# Substitutions in a minibinder against a Streptomyces lasso peptide chaperone

Target, a PqqD family chaperone of lasso peptide biosynthesis from Streptomyces: MRLAQSVSTLDTDDGTVLLHERDGKFYQLNATGSEVLSRLLAGERLPDVVSGIAERSGAVRETVHRDVTALIDRLRGAGLVAP

Starting binder, 79 residues: MSERERRKYLLWGLIYIYKESKYKGKSPDIEKYLGPYNIPRGNLTVEELKELLKELEGKNTKTSKMMKEAIEEFIKELQ

Structure prediction before any mutation:
């Protein structure tokens, strides 16, 4: 997974802001979403990212998997990431 | 677009989102905001920027410092 060609990001203490340069739209990820994006862009596998978040947060792994999958689907739908 | 211009638009987006997201909880969801692609105006007025600057006055996180500095520059440009 990689950022789409015309997407820029700004990391903050509270998450990540993304700019889709072509359509002029801004998006915000909270701290957890920022971590998911960062790890997937770095080439980590989805199961490993999910497991890491679940262990650190104490959340049920299946819930984390569902939330992460939903986030990825929204990022793709917004044109922010590419296959 | 230059890296400086990209950063300027990202900072505008951050400030706009900060204003709008005061009423939203933390989530891994994407918050979608529409703003002028090449213009830092139209989504925030000088009055709103001054109010945000006052609200941020007592905050010293990295993000708050970035926003305060950017807000001061935007006010200068818009006046």
């Amino acid at each position: 997974m990689r950022l789409a060609q015309s997407v820029s990001t700004l990391d903050t203490d509270d998450g990540t802001v993304l700019l889709h340069e072509r359509d002029g739209k801004f998006y915000q990820l909270n701290a957890t979403g920022s971590e998911v994006l960062s790890r997937l862009l770095a080439g980590e596998r989805l199961p490993d990212v999910v497991s890491g978040i679940a262990e650190r947060s104490g959340a049920v792994r299946e819930t984390v998997h569902r939330d992460v999958t939903a986030l990825i689907d929204r990022l793709r739908g917004a044109g922010l990431v590419a296959p | 677009m230059s890296e400086r211009e990209r950063r300027k638009y990202l900072l505008w987006g951050l400030i706009y989102i900060y204003k709008e997201s005061k009423y939203k909880g933390k989530s891994p969801d994407i918050e979608k905001y529409l703003g002028p692609y090449n213009i830092p105006r139209g989504n925030l007025t000088v009055e709103e920027l001054k109010e945000l600057l006052k609200e941020l006055e007592g905050k010293n996180t990295k993000t708050s410092k970035m926003m305060k500095e950017a807000i001061e520059e935007f006010i200068k440009e818009l006046q």

The site covered the target's strands and loops from Ser8 to Asn30, along with nearby helical residues such as Leu71. The binder's first helix lay across target Leu10, Val17 and Leu19, while its third helix met target Thr12 and Asp13.

All structures and outcomes here were computed, and none was measured in an assay. Each step was compared with the incumbent, the best design up to that point. Substitutions always refer to the binder.

## 1. Arg6His and Ile30Lys

Arg6, in the first helix, formed a salt bridge with target Glu21, and loop residue Ile30 rested on target Leu71. The variant ranked about the same and was set aside. His6 hydrogen bonded to Glu21, Lys30 found no stable partner, and the pose shifted. New polar contacts with target Asn30 and Asp67 may have offset the losses.

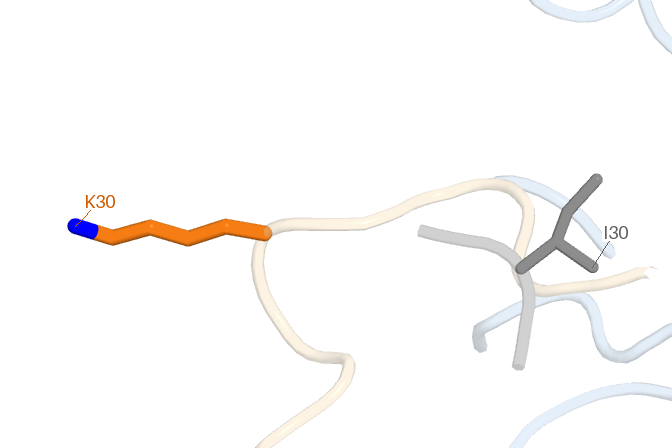
Ile30Lys, with the old binder laid onto the new pose, the old side chain gray and the new orange; target residues, blue elsewhere, are too distant to be drawn. Throughout, dashed lines are the polar contacts of just the one model drawn; some don't hold up in repeat predictions, and the text doesn't count them.

## 2. Tyr33Pro and Gly35Thr

Tyr33, in a loop, had no lasting target contact, and Gly35, in the adjoining strand, only grazed target Phe26. Predicted affinity increased, and both substitutions were kept. Pro33 packed on target Leu71 and made a backbone hydrogen bond with target Asn30, while Thr35 paired with the backbone of target Gln28. Proline restricts the chain and threonine favors strands, so together they probably prepared this segment for strand pairing.

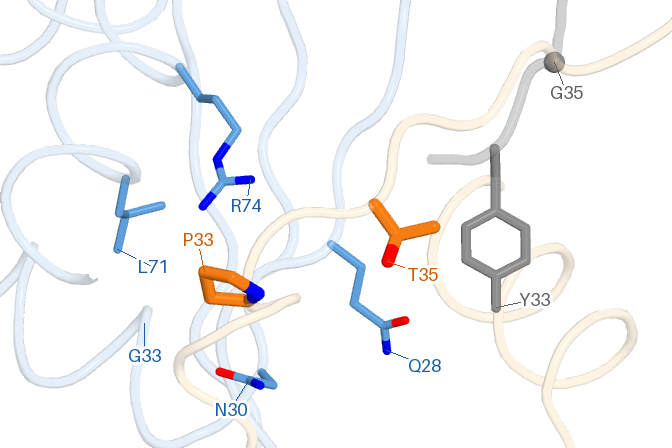
Tyr33Pro and Gly35Thr, overlaid on the new pose, with target Gln28, Asn30 and Leu71.

## 3. Asp29Met and Ile39Asn

Both sat in loops, Asp29 hydrogen bonding through the backbone to target Asn30 and Ile39 packing on target Phe26. This pair ranked worse and was dropped. Met29 lost the bond and only brushed target Thr32. Asn39 still met Phe26, though a polar amide may suit that ring less well. Either could have been responsible.

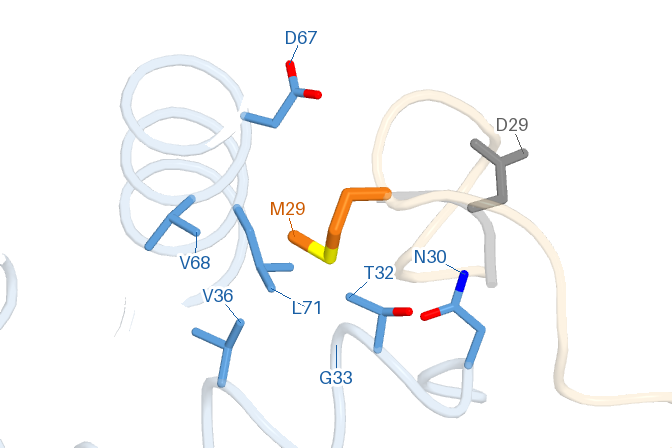
Asp29Met near target Asn30, Thr32 and Asp67.

## 4. Glu31Lys and Pro36Glu

Loop residue Glu31 lay near the like charge of target Asp67, and strand residue Pro36 packed on target Tyr27. The variant ranked better and became the incumbent. Lys31 now formed a salt bridge with Asp67, and Glu36 formed one with target Lys25 while still touching Tyr27. Better charge matching was the likely reason, although the two contributions were not separated.

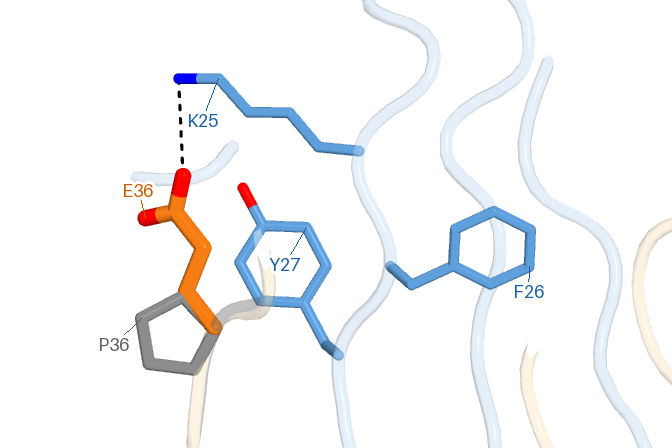
Pro36Glu beside target Lys25, Phe26 and Tyr27.

## 5. Leu34Asn and Glu36Arg

In the strand, Leu34 nestled among target Tyr27, Leu29, Arg74 and Leu75, and Glu36 paired with target Lys25. Predicted affinity decreased, so neither substitution stayed. Both new residues hardly reached the target, and the backbone bonds to target Phe26, Gln28 and Asn30 disappeared. Removing a hydrophobic anchor while setting a positive charge beside a lysine plausibly peeled the strand away.

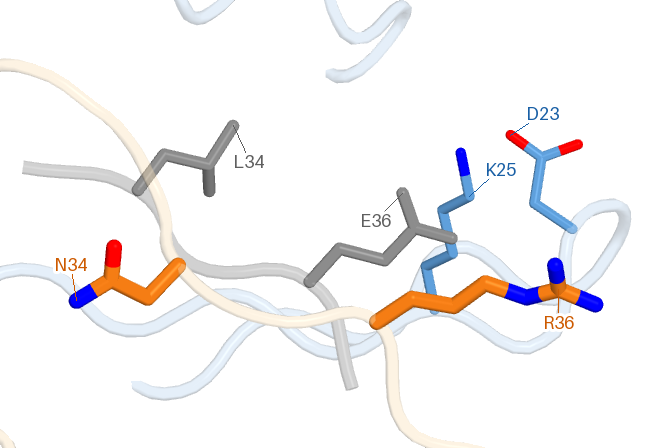
Leu34Asn and Glu36Arg, overlaid on the new pose, with target Asp23 and Lys25.

## 6. Ile30Lys and Ile39Pro

By now Ile30 packed on target Thr32 and Asp67, and Ile39 remained on target Phe26. The result ranked better, and both were carried forward. Lys30 made a backbone hydrogen bond to target Asn30 as binder Asp29 lost its own. Pro39 kept the Phe26 contact and may have stiffened the loop leaving the strand.

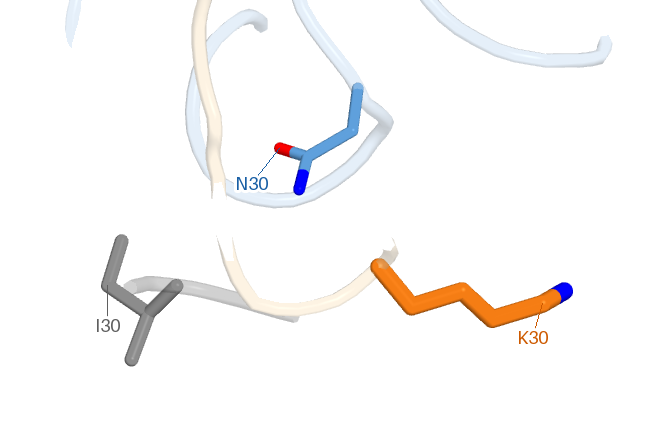
Ile30Lys beside target Asn30, with the old binder laid onto the new pose.

## 7. Leu11Lys and Pro33Phe

Leu11, in the first helix, packed on target Leu10, while Pro33 touched target Leu71 and bonded to the backbone of target Asn30. Predicted affinity fell sharply, and the incumbent stood. Phe33 kept that bond and reached additional target residues, but Lys11 scarcely met Leu10, and binder Leu14 lost hold of it too. Weaker helix packing, the loss of proline's rigidity, or both may have outweighed the extra contacts.

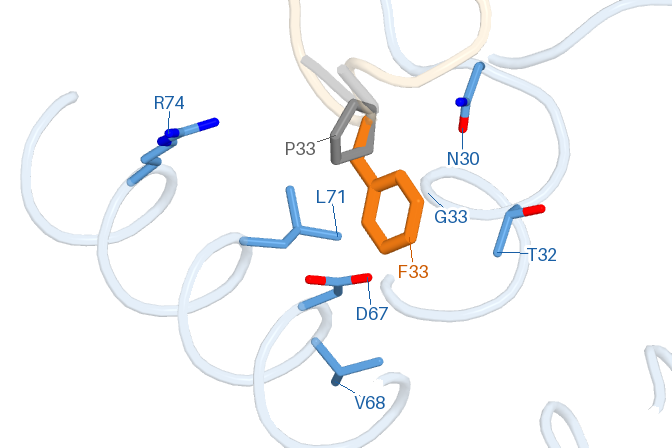
Pro33Phe among target Asn30, Thr32, Asp67 and Leu71.

## 8. Lys32Arg

Lys32, in the loop before the strand, only skimmed target Asn30. With arginine the design ranked better and took over as incumbent. Arg32 itself just grazed target Arg74, so its own contacts did not explain the gain. The effect may have been indirect, since binder Pro28 settled on target Gln28 and Asn30, and binder Asp29 recovered its bond to Asn30.

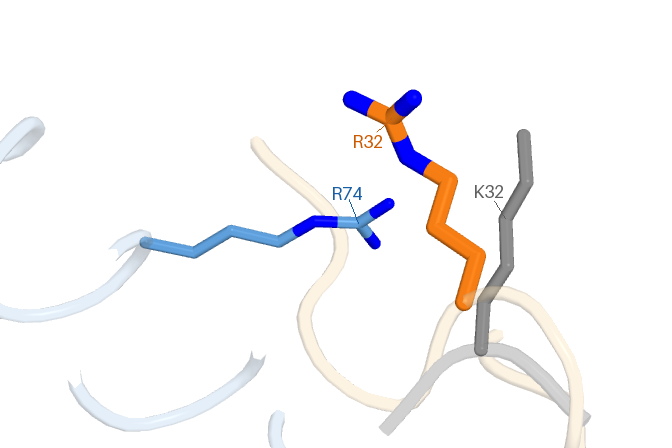
Lys32Arg near target Arg74.

## 9. Leu14Ile and Lys62Arg

Leu14, in the first helix, covered target Leu10, Thr12 and Val17. Lys62, in the third, made a backbone hydrogen bond to target Asp13. The variant ranked far worse and was discarded. Ile14 kept the same partners and Arg62 added a salt bridge to Asp13, yet binder Leu10 lost target Val17. Isoleucine branches close to the backbone and may have disturbed the helix's fit.

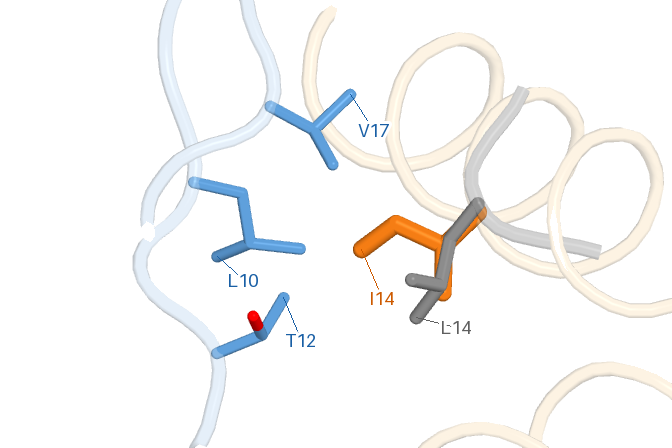
Leu14Ile against target Leu10, Thr12 and Val17.

## 10. Thr63Val

Thr63, in the third helix, packed on target Thr12 and Asp13 and hydrogen bonded to both the side chain and backbone of Asp13. Valine brought a large decrease in predicted affinity and was not kept. It preserved the packing and the bond from the binder's backbone, but lost the side-chain hydrogen bonds. Since the two residues are similar in shape, the hydroxyl was very likely what mattered.

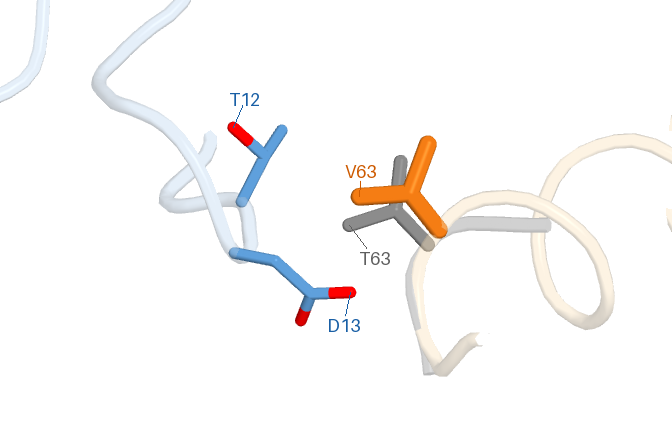
Thr63Val next to target Thr12 and Asp13.

## 11. Lys31Arg and Asn38Leu

Lys31 no longer held a steady target contact, while Asn38, just past the strand, packed on target Lys25. Ranking far worse, this variant was also dropped. Neither new side chain engaged the target, and binder Pro39 slid from target Phe26 to Lys25. Asparagine readily adopts turn geometries that leucine resists, so a distorted loop was one possible cause.

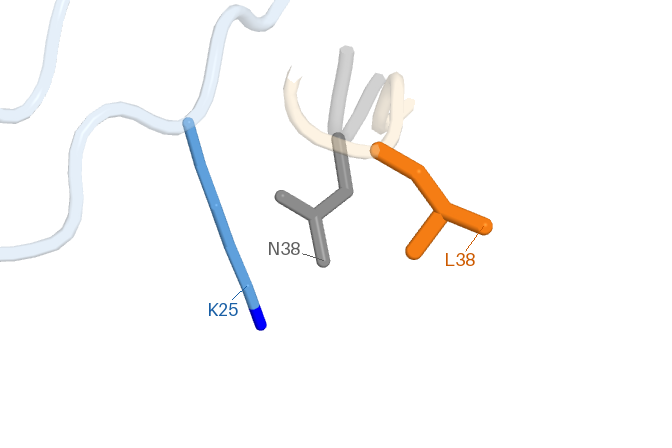
Asn38Leu near target Lys25.

## 12. Leu10Gln and Pro39Leu

Binder Leu10, in the first helix, contacted target Ser8, Thr9, Leu10, Val17 and Leu19, and Pro39 lay on target Phe26. Predicted affinity dropped steeply, leaving the incumbent in place. Gln10 traded its packing for hydrogen bonds to Ser8 and Thr9, and binder Leu11 and Leu14 lost contacts too. Those bonds probably could not replace hydrophobic burial, though Leu39, still on Phe26, may have shared the blame.

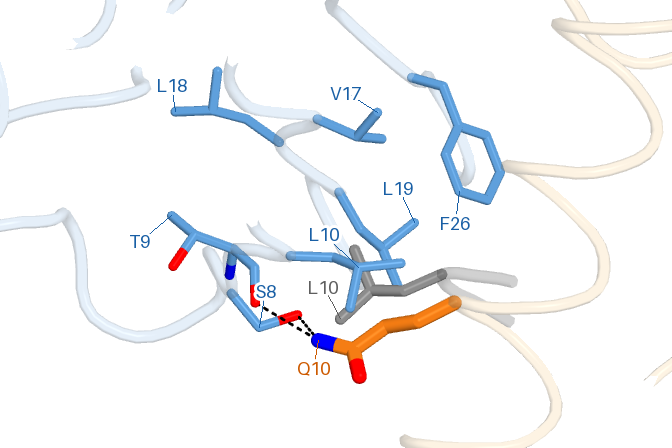
Leu10Gln among target Ser8, Thr9, Leu10, Val17 and Leu19.

## 13. Arg7Ile and Leu14Glu

In the first helix, Arg7 lightly touched target Leu10, whereas Leu14 packed on target Leu10, Thr12 and Val17. The pair ranked far worse and was rejected. No reliable pose emerged, so new contacts could not be read. A carboxylate forced onto a largely hydrophobic patch seemed the likelier cause.

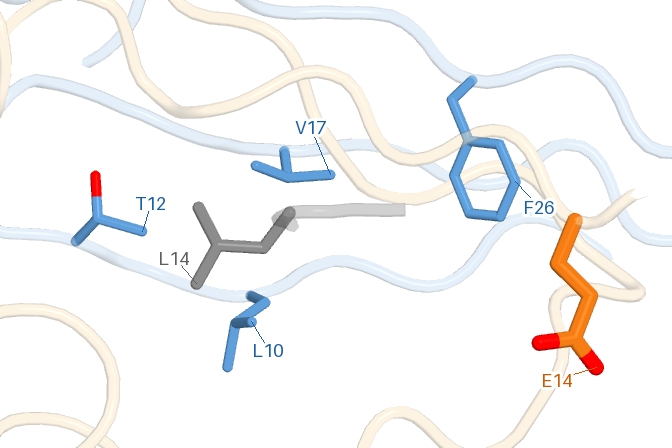
Leu14Glu, laid onto the earlier design's pose, with target Leu10, Thr12, Val17 and Phe26.

## 14. Pro39Ile

This substitution restored the starting residue where Pro39 packed on target Phe26. Predicted affinity decreased greatly, and proline stayed. Ile39 still touched Phe26, but binder Pro28 and Asp29 lost their contacts with target Asn30. Proline's value therefore seemed to lie in shaping the backbone, and it probably contributed to the gain in step 6.

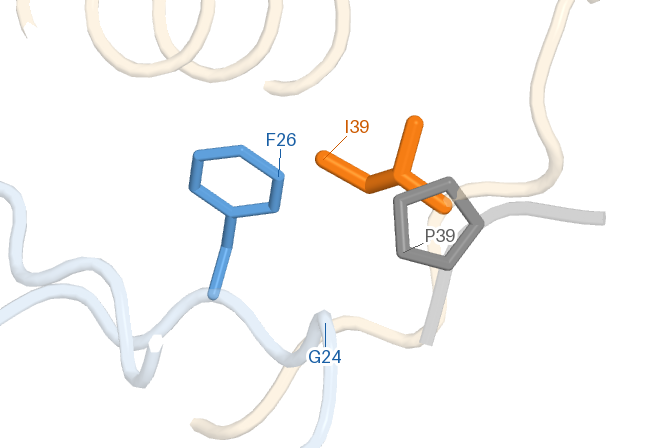
Pro39Ile beside target Gly24 and Phe26.

## 15. Leu10Glu and Lys31Val

Binder Leu10 sat in the patch around target Leu10, Val17 and Leu19, while Lys31 lacked a stable partner. The design ranked far worse and was not retained. Val31 made no lasting contact either. Glu10 touched only target Leu10, and binder Leu11 and Leu14 lost packing. As with glutamine, a polar group here appeared to loosen the helix, although neither substitution was tested alone.

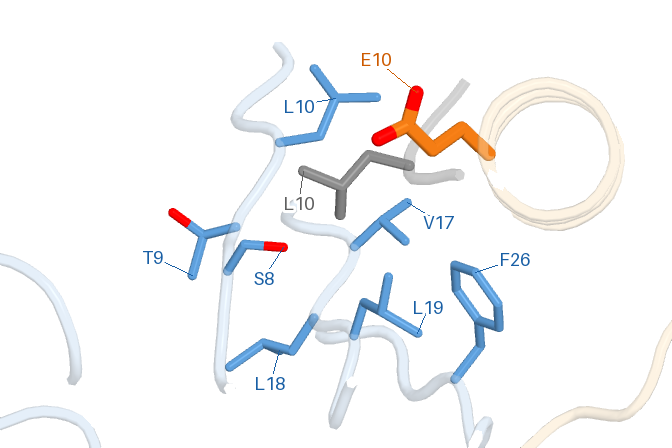
Leu10Glu facing target Leu10, Val17 and Leu19.

## 16. Lys62Arg

Lys62 contacted target Asp13 through a backbone hydrogen bond. Predicted affinity was essentially unchanged, and the incumbent remained. Arg62 added a salt bridge with Asp13 and a hydrogen bond to the backbone of target Asp11, perhaps too exposed to solvent to help. This neutral result pointed to Leu14Ile as the cause of the decrease in step 9.

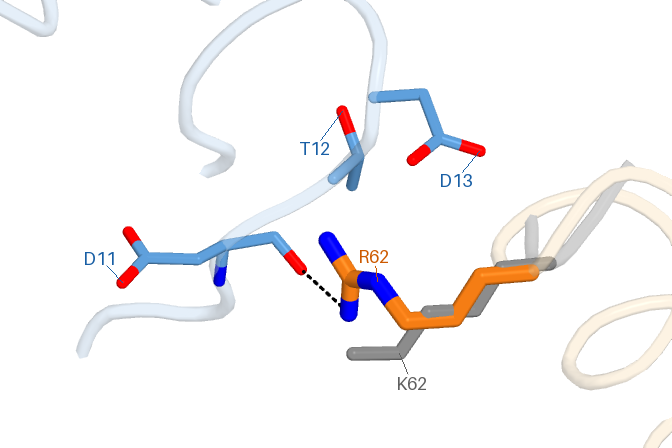
Lys62Arg with target Asp11, Thr12 and Asp13.

## The best design and what the target favored

The best design came from step 8 and carried Ile30Lys, Glu31Lys, Lys32Arg, Tyr33Pro, Gly35Thr, Pro36Glu and Ile39Pro. It ranked far better than the start, with a confidently predicted interface.

Final binder: MSERERRKYLLWGLIYIYKESKYKGKSPDKKRPLTEYNPPRGNLTVEELKELLKELEGKNTKTSKMMKEAIEEFIKELQ

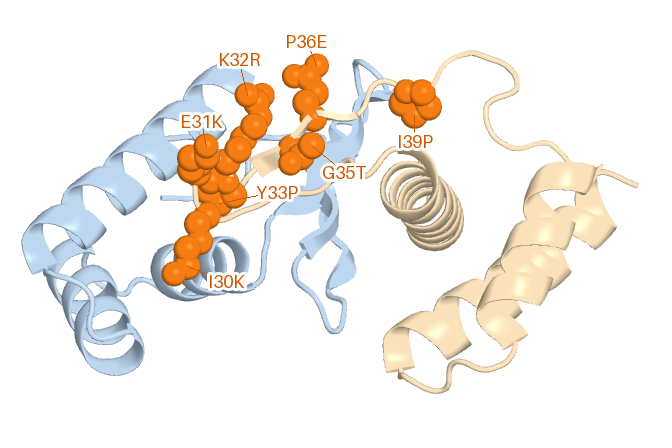
The final complex, with the target pale blue, the binder pale orange and side chains that differ from the start as orange spheres.

The predictions favored leucines at binder positions 10, 11 and 14, covering the patch around target Leu10 and Val17. Variants with polar or charged residues there ranked far worse, and even isoleucine at 14 appeared unsuitable. At binder position 63 they favored threonine, whose hydroxyl bonded to target Asp13, while lysine and arginine served equally at 62.

They also favored a binder strand paired with target Phe26, Gln28 and Asn30. Its preferred form had hydrophobic Leu34 against target Tyr27, Leu29 and Leu75, strand-forming Thr35, and acidic Glu36 facing target Lys25. Prolines at 33 and 39 flanked it, with Arg32 and Asn38 alongside, although only Arg32 and Pro39 were tested singly. On these predictions, the things to avoid were like charges across the interface, polar groups at the hydrophobic anchors, and trading a backbone-shaping residue for extra contacts.